The starting design is an 89-residue minibinder that lays its second and third helices against a largely loop-built surface of the target, 2-amino-4-hydroxy-6-hydroxymethyldihydropteridine pyrophosphokinase from Alphaproteobacteria.

Target: MILVGIGSNLSGKVGAPIETVKESLNAMQSNGMKILSCSNFYNTPPVGPPGQANYVNLVVRLSSVLMPHGLLDRLQAIENQFERQRSVKWGARTLDLDVLDWHGHMIQGRLNLPHPELTKRGFVLRPLMDVAPEWRDPKTGKSVSTLWNSLCVTEQLKIEKI

Starting design: SKEKYKEMIKFLKSLLAKPSKTMDDETKQEIKILIGLLRRLINPKKTDTEQDQENIKLVVIKSIKEVIEILKDDPKYQEIIKKYEKLVN

Folding the sequences together gives this model.
């Protein structure tokens, strides 16, 4: 299976993060990716001072004929397109598109698979359970539920379904 | 078929055995990934759906053609590509 993490960070709790995600999903489908399933959207508070925007996170399961590096290049081109349309200051929509897994291959280099943050972050593991509850870490064989349950309760509670 | 996938692996390994400037590091990595996918088609994991297997087949078909396009004008690979031409058409 091919798994991609999507993150958007906007100021406040307005509908703009959902619109940014929808725009990114359309861009992905125009770039040789077919969305097979989409997780629920999740809010995660930012780390650091008060007044920063919450993150909206989701995971998509997709099909594509792109090899891992071609997939990475297409996702980076989409991120750059969204960046070029915006200022870098407050009010800019930030889009992060991360390859989480590509048919269970372990890859190291300019692309690292499985994604290094996948097994460590509640904002990845929680939406991953929506679209691929059967997923296992290719490195360790651990299930997504085992990885989720290994997080401390405070990390789990930060992840709020929208 | 499994036998066709095994012949594709032999083809890809024959390419890897002949280093050249035309075959850069990324092309080598892509060929190694293709060999892994072909092994996966021969022996699917329990978690591989029919859609996963179909997607892997399409990736293999497209990417083998792309590898041939990169290498076809290098004399070092022309005999190998000709030998396996019927397999990849």
């Amino acid at each position: 299976m091919i798994l991609v993490g999507i993150g958007s960070n906007l100021s406040g709790k307005v509908g703009a993060p959902i619109e940014t995600v929808k725009e990114s999903l359309n861009a992905m489908q125009s770039n040789g990716m077919k969305i097979l399933s989409c997780s629920n959207f999740y809010n995660t508070p930012p780390v650091g001072p008060p007044g920063q925007a919450n993150y909206v996170n989701l995971v998509v399961r997709l099909s594509s004929v792109l090899m891992p590096h071609g997939l990475l290049d297409r996702l980076q081109a989409i991120e750059n397109q969204f960046e070029r349309q915006r200022s870098v200051k407050w009010g800019a929509r930030t889009l992060d598109l991360d390859v989480l897994d590509w048919h269970g291959h372990m890859i190291q280099g300019r692309l690292n698979l499985p994604h290094p943050e996948l097994t460590k972050r509640g904002f990845v593991l929680r939406p991953l359970m929506d679209v691929a509850p059967e997923w296992r870490d290719p490195k360790t064989g651990k299930s997504v539920s085992t990885l989720w349950n290994s997080l401390c309760v405070t990390e789990q509670l930060k992840i709020e379904k929208i | 078929s499994k036998e066709k996938y095994k012949e594709m692996i032999k083809f890809l390994k024959s390419l890897l055995a002949k280093p050249s400037k035309t075959m850069d590091d990324e092309t080598k990595q892509e060929i190694k990934i293709l060999i892994g996918l072909l092994r996966r088609l021969i022996n699917p994991k329990k978690t591989d759906t029919e859609q996963d297997q179909e997607n892997i087949k399409l990736v293999v078909i497209k990417s083998i053609k792309e590898v041939i396009e990169i290498l076809k004008d290098d004399p070092k690979y022309q005999e190998i590509i000709k030998k396996y031409e019927k397999l990849v058409n």

In the middle, the binder's I33, L34, L37 and V59 cover a hydrophobic patch around target M67 and W102. Toward the edges, binder E26 and D52 form salt bridges with target R110 and R61, respectively. All structures and binding effects here are computed, so experiments might show something different. Each candidate is built on and compared with the reference, the best design so far.

## Candidate 1: V59T

Introducing V59T is predicted to raise binding greatly. On helix 3, threonine keeps valine's packing against target V65, M67 and W102 and adds a hydrogen bond to the target's S64 backbone. The hydroxyl probably satisfies an exposed loop backbone with almost no change in shape. This becomes the reference.

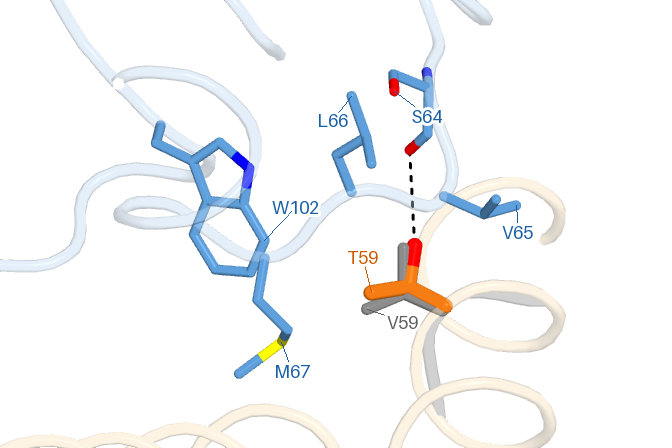
V59T beside target S64, V65, M67 and W102, with the old side chain gray, the new one orange and target residues blue. Only one of the repeated predictions is pictured each time, with dashes for its possible hydrogen bonds; a bond that most other predictions lack is treated as absent in the text.

## Candidate 2: N55H

The modelled grip of the N55H variant loosens sharply. The helix 3 asparagine hydrogen-bonds to target H103 and the S64 backbone, whereas histidine only rests against target S63. Binder T59 also loses its hydrogen bond, suggesting that the ring crowds this polar cluster.

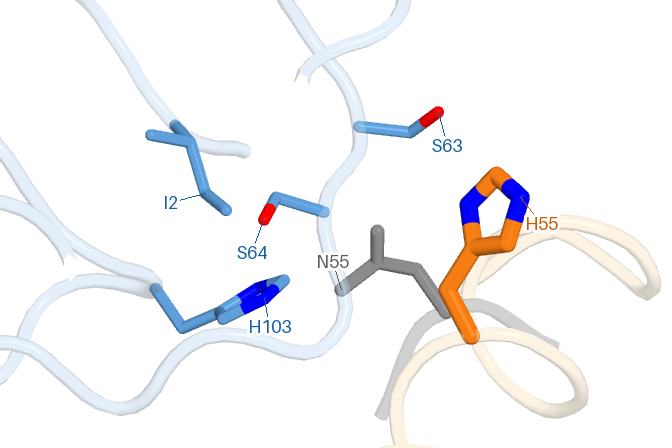
N55H beside target S63, S64 and H103.

## Candidate 3: R40Y

With R40Y, predicted association is strongly disfavored relative to the reference. Arginine reaches from helix 2 to the backbone of target H103, while tyrosine finds no steady partner. Binder L37 and N55 lose contacts too, and a new hydrogen bond from binder E30 to target H69 apparently cannot compensate.

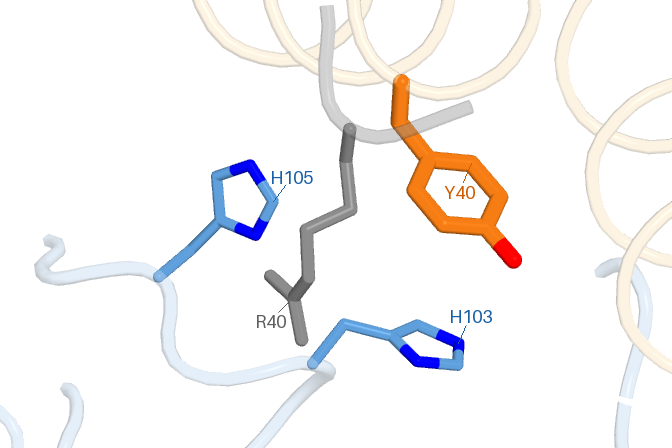
R40Y near target H103 and H105.

## Candidate 4: E30N

Introducing E30N is expected to raise binding. Both side chains lie against target M67 from helix 2, and binder Q29 and T59 each lose a contact, so the contacts do not explain the gain. A neutral amide may simply suit the methionine better than a charge does. The edit joins V59T in the reference.

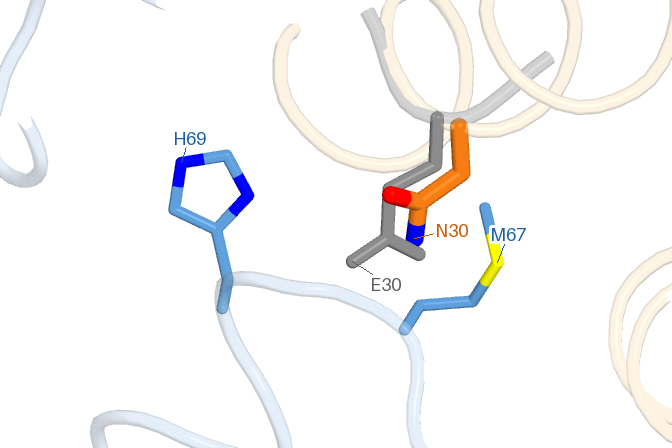
E30N near target M67 and H69.

## Candidate 5: S63G

The computed grip of the S63G variant loosens. The binder's serine, on helix 3, leans on target M67, which glycine hardly reaches. Lost packing or a more flexible helix could be responsible, although binder Q29 regains a hydrogen bond to target H69.

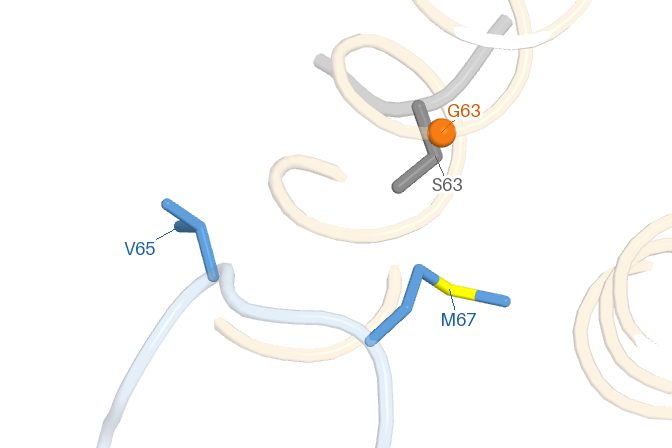
Binder S63G beside target V65 and M67.

## Candidate 6: T59V

For the binder carrying T59V, modelled association is strongly disfavored. Valine still meets target V65 and W102 but cannot hydrogen-bond to the S64 backbone. This reversion supports the hydroxyl as the source of threonine's advantage.

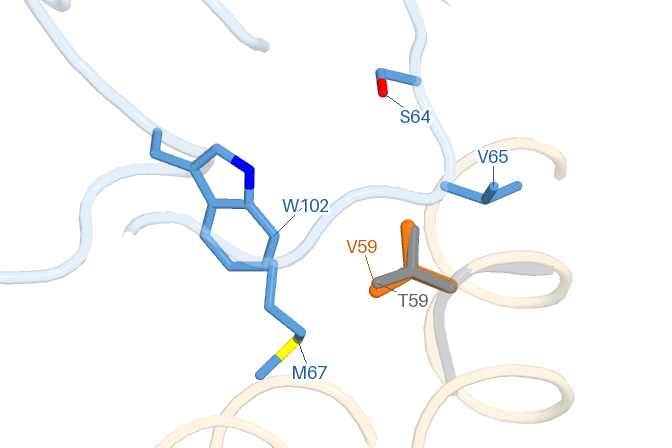
T59V among target S64, V65, M67 and W102.

## Candidate 7: Q29I

Introducing Q29I is predicted to leave binding intact. The helix 2 glutamine only grazes target H69, I107 and Q108. Isoleucine settles against that histidine with no evident benefit, so the reference keeps glutamine.

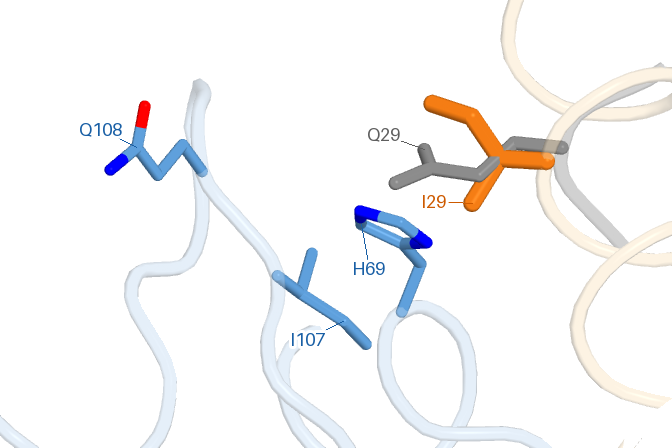
Q29I near target H69, I107 and Q108.

## Candidate 8: I33K

The predicted grip of the I33K variant loosens drastically. Isoleucine extends from helix 2 among target M67, P68, W102 and H105, where burying a charge would probably be costly. The variant cannot be placed reliably, so the lysine's contacts are unknown.

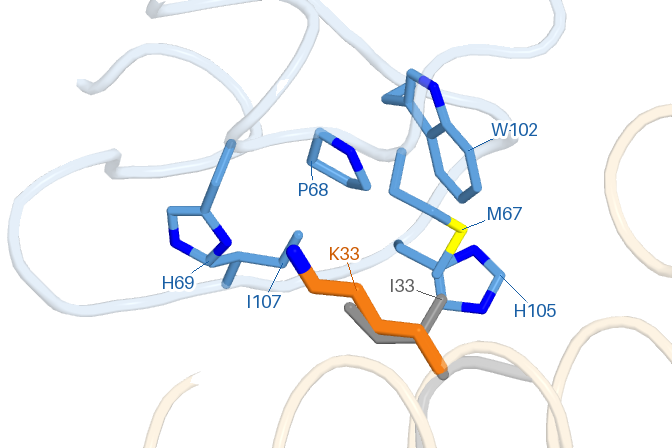
I33K, laid onto the earlier design's pose, among target M67, P68, W102 and H105.

## Candidate 9: N55R

With N55R, computed association is far less favorable than for the reference. Arginine lies against target L36 and S63 but gives up both of asparagine's hydrogen bonds. As with histidine, binder I56 and T59 lose contacts, again suggesting too much bulk.

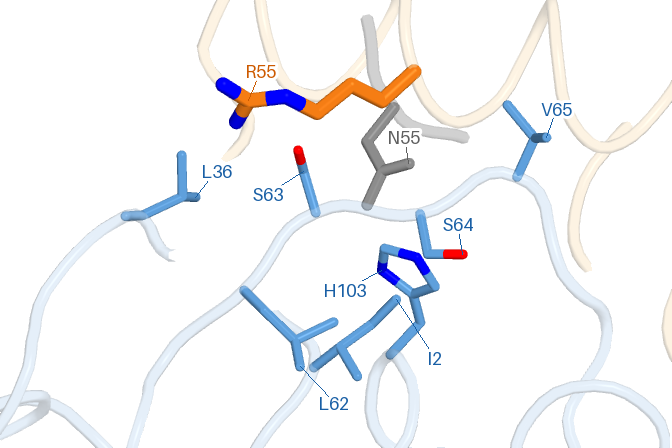
N55R beside target L36, S63, S64 and H103.

## Candidate 10: T59M

Introducing T59M is expected to lower binding greatly. Methionine reaches target M67 as well as V65 and W102, but the bond to the S64 backbone disappears, and binder N55 and K62 lose packing. Extra hydrophobic surface seems a poor trade for a compact polar fit.

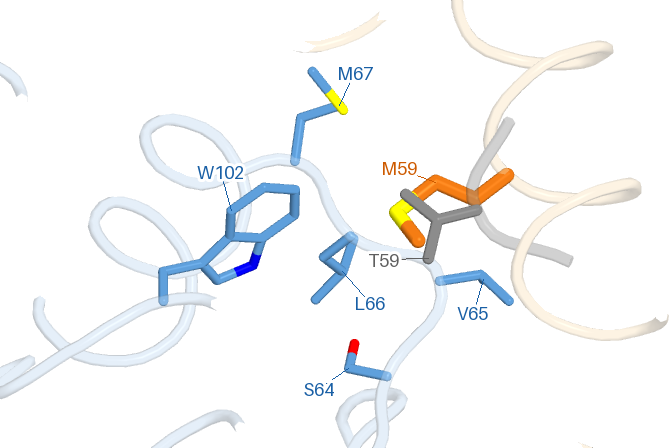
T59M among target S64, V65, M67 and W102.

## Candidate 11: E26I and Q51A

The modelled grip with E26I and Q51A neither tightens nor loosens. On helix 2, isoleucine stays against target H69 but forfeits the salt bridge to R110; on helix 3, alanine gives up glutamine's contact with target L36. These contacts look dispensable, though the edits could offset each other. Neither is kept.

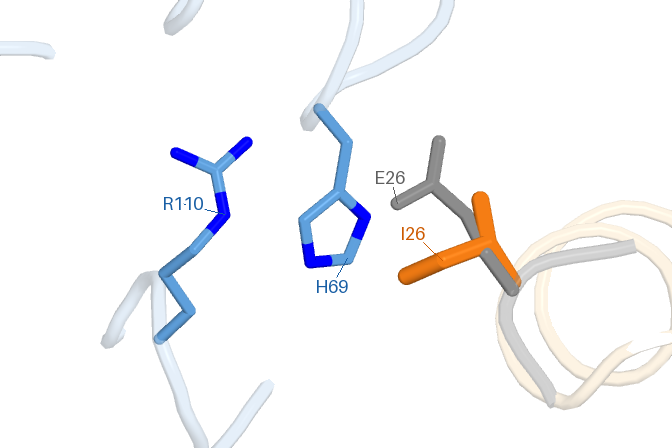
E26I near target H69 and R110.

## Candidate 12: L58E and T59V

For the binder carrying L58E and T59V, predicted association is disfavored. Binder position 58 only skims target V65 either way, while valine again forfeits the bond to target S64. The drop is smaller than for T59V alone, so glutamate may help, in a way the contacts do not reveal.

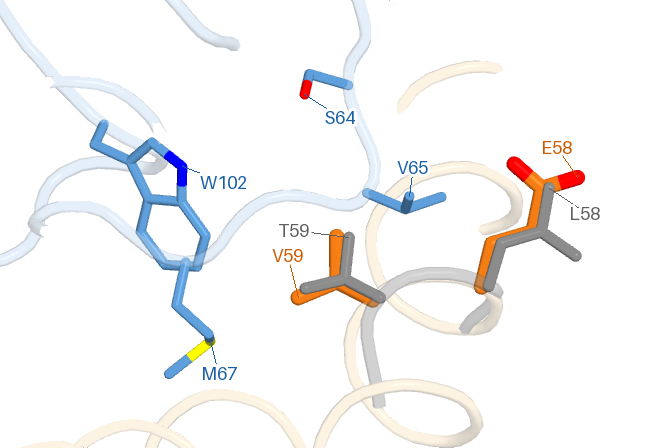
L58E and T59V beside target S64, V65, M67 and W102.

## Candidate 13: L58Y

Introducing L58Y is predicted to lower binding steeply. Tyrosine presses against target V65, which leucine only brushed, while binder N55 loses its packing with target S63. The ring may disturb how helix 3 sits, though these small changes hardly explain so large a loss.

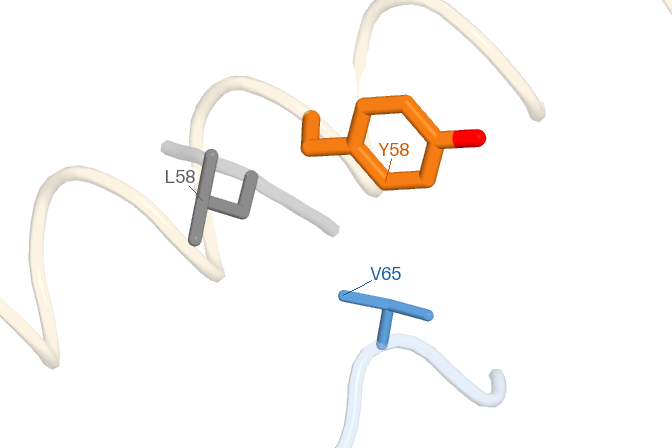
L58Y beside target V65.

## Candidate 14: R40Q and N55D

The computed grip with R40Q and N55D tightens. Glutamine keeps the hydrogen bond to the target's H103 backbone and adds one to H105. Aspartate, about the size of asparagine, bonds to target S63 in place of S64 and H103.

Elsewhere, binder Q29 and L37 gain contacts, I33 leaves target H105, and binder T59 loses both its hydrogen bond and its contact with target W102. The polar network seems to settle differently, and neither edit can be credited alone. Both enter the reference.

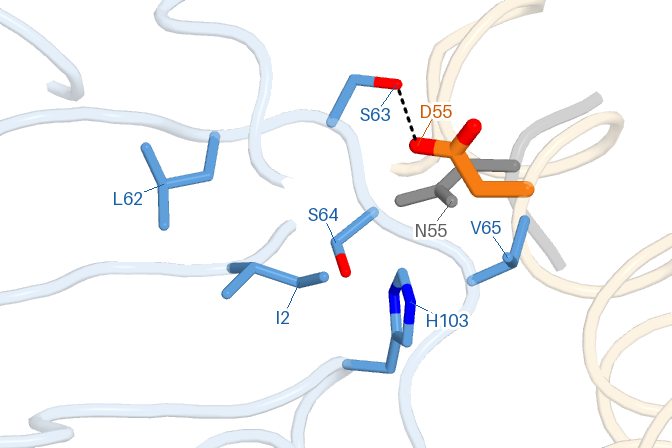
N55D beside target S63, S64 and H103.

## Candidate 15: I33L

With I33L, modelled association is on par with the reference. Leucine keeps target M67, P68 and I107 and trades W102 for H105, while binder Q29 and L37 each shed a contact. The patch seems to accept either hydrophobic shape, and isoleucine stays.

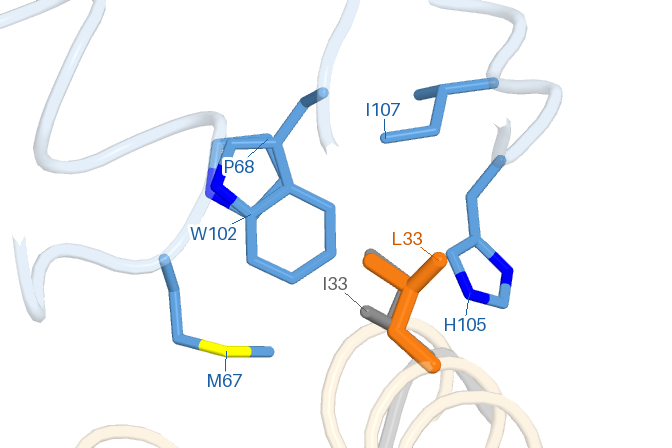
I33L among target M67, P68, W102, H105 and I107.

## Candidate 16: Q29V and T47Q

Introducing Q29V and T47Q is expected to leave binding intact. Valine loses the bond to the target's Q108 backbone and scarcely reaches H69. In the binder's loop, position 47 exchanges target E134 for packing with M1 and a bond to the R136 backbone. Loss and gain may cancel, and neither edit is kept.

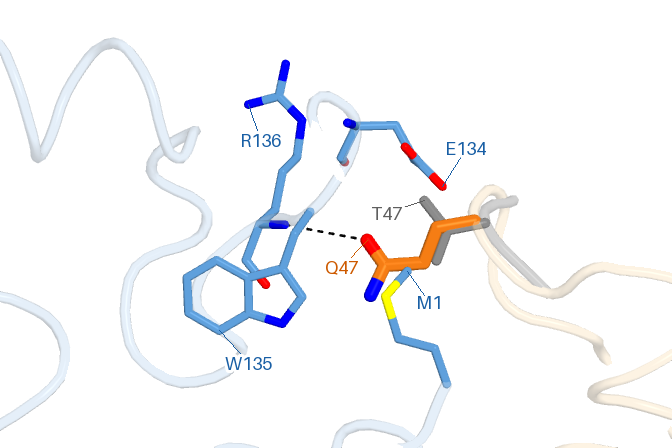
T47Q near target M1, E134 and R136.

## Candidate 17: S63G

On the present reference, the predicted grip of the S63G variant is essentially unchanged. Glycine loses target M67, and binder E26 and Q29 slip off target H69, but binder T59 regains target W102. That repacking may be why the edit costs less than before. Serine stays.

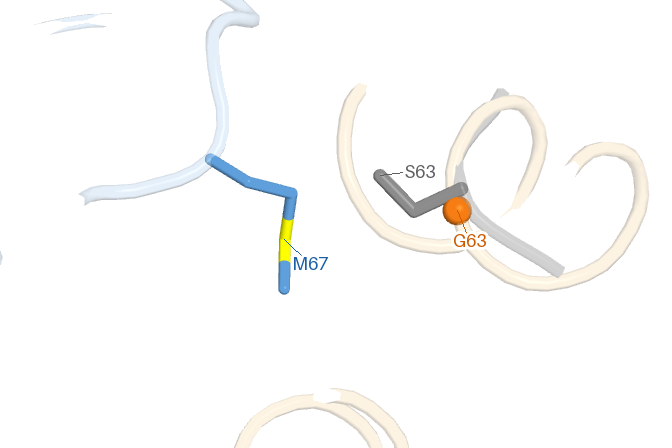
Binder S63G beside target M67.

## Candidate 18: K45S

For the binder carrying K45S, computed association is on par with the reference. The loop lysine only skirts target H103 and G104, and serine makes no lasting contact, so there was probably little to lose. The reference stands.

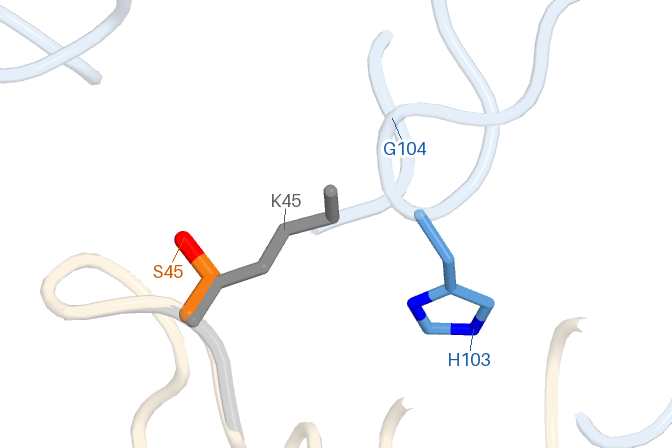
K45S near target H103 and G104.

## The final design

The best design is candidate 14, which carries E30N, R40Q, N55D and V59T. It is predicted to bind far better than the start, with a confidently modelled interface.

Final design: SKEKYKEMIKFLKSLLAKPSKTMDDETKQNIKILIGLLRQLINPKKTDTEQDQEDIKLTVIKSIKEVIEILKDDPKYQEIIKKYEKLVN

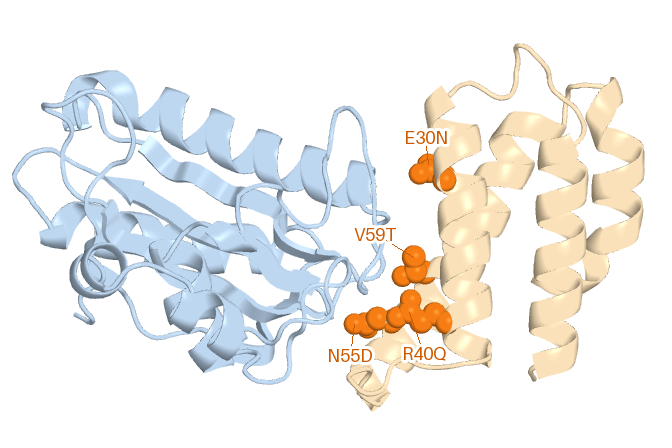
The final complex, with the target pale blue, the binder pale orange and side chains that differ from the start as orange spheres.

The predictions favor a hydrophobic center, with binder I33, L34 and L37 covering the target's M67 and W102 patch and leucine an acceptable substitute at 33. Around it they favor modest polar side chains on the binder: threonine at 59, asparagine at 30, and glutamine at 40 together with aspartate at 55, which hydrogen-bond to the target's H103 and H105 loop and its S63, respectively. Binder positions 26, 29, 45, 47 and 51 appear more forgiving, although several changed only in pairs.

The predictions disfavor lysine at binder position 33, histidine or arginine at 55, tyrosine at 40 or 58, and valine or methionine in place of T59. Glycine at binder position 63 is neutral at best. On this surface, a side chain that fits and pairs with the target's polar groups generally fares better than one that adds bulk.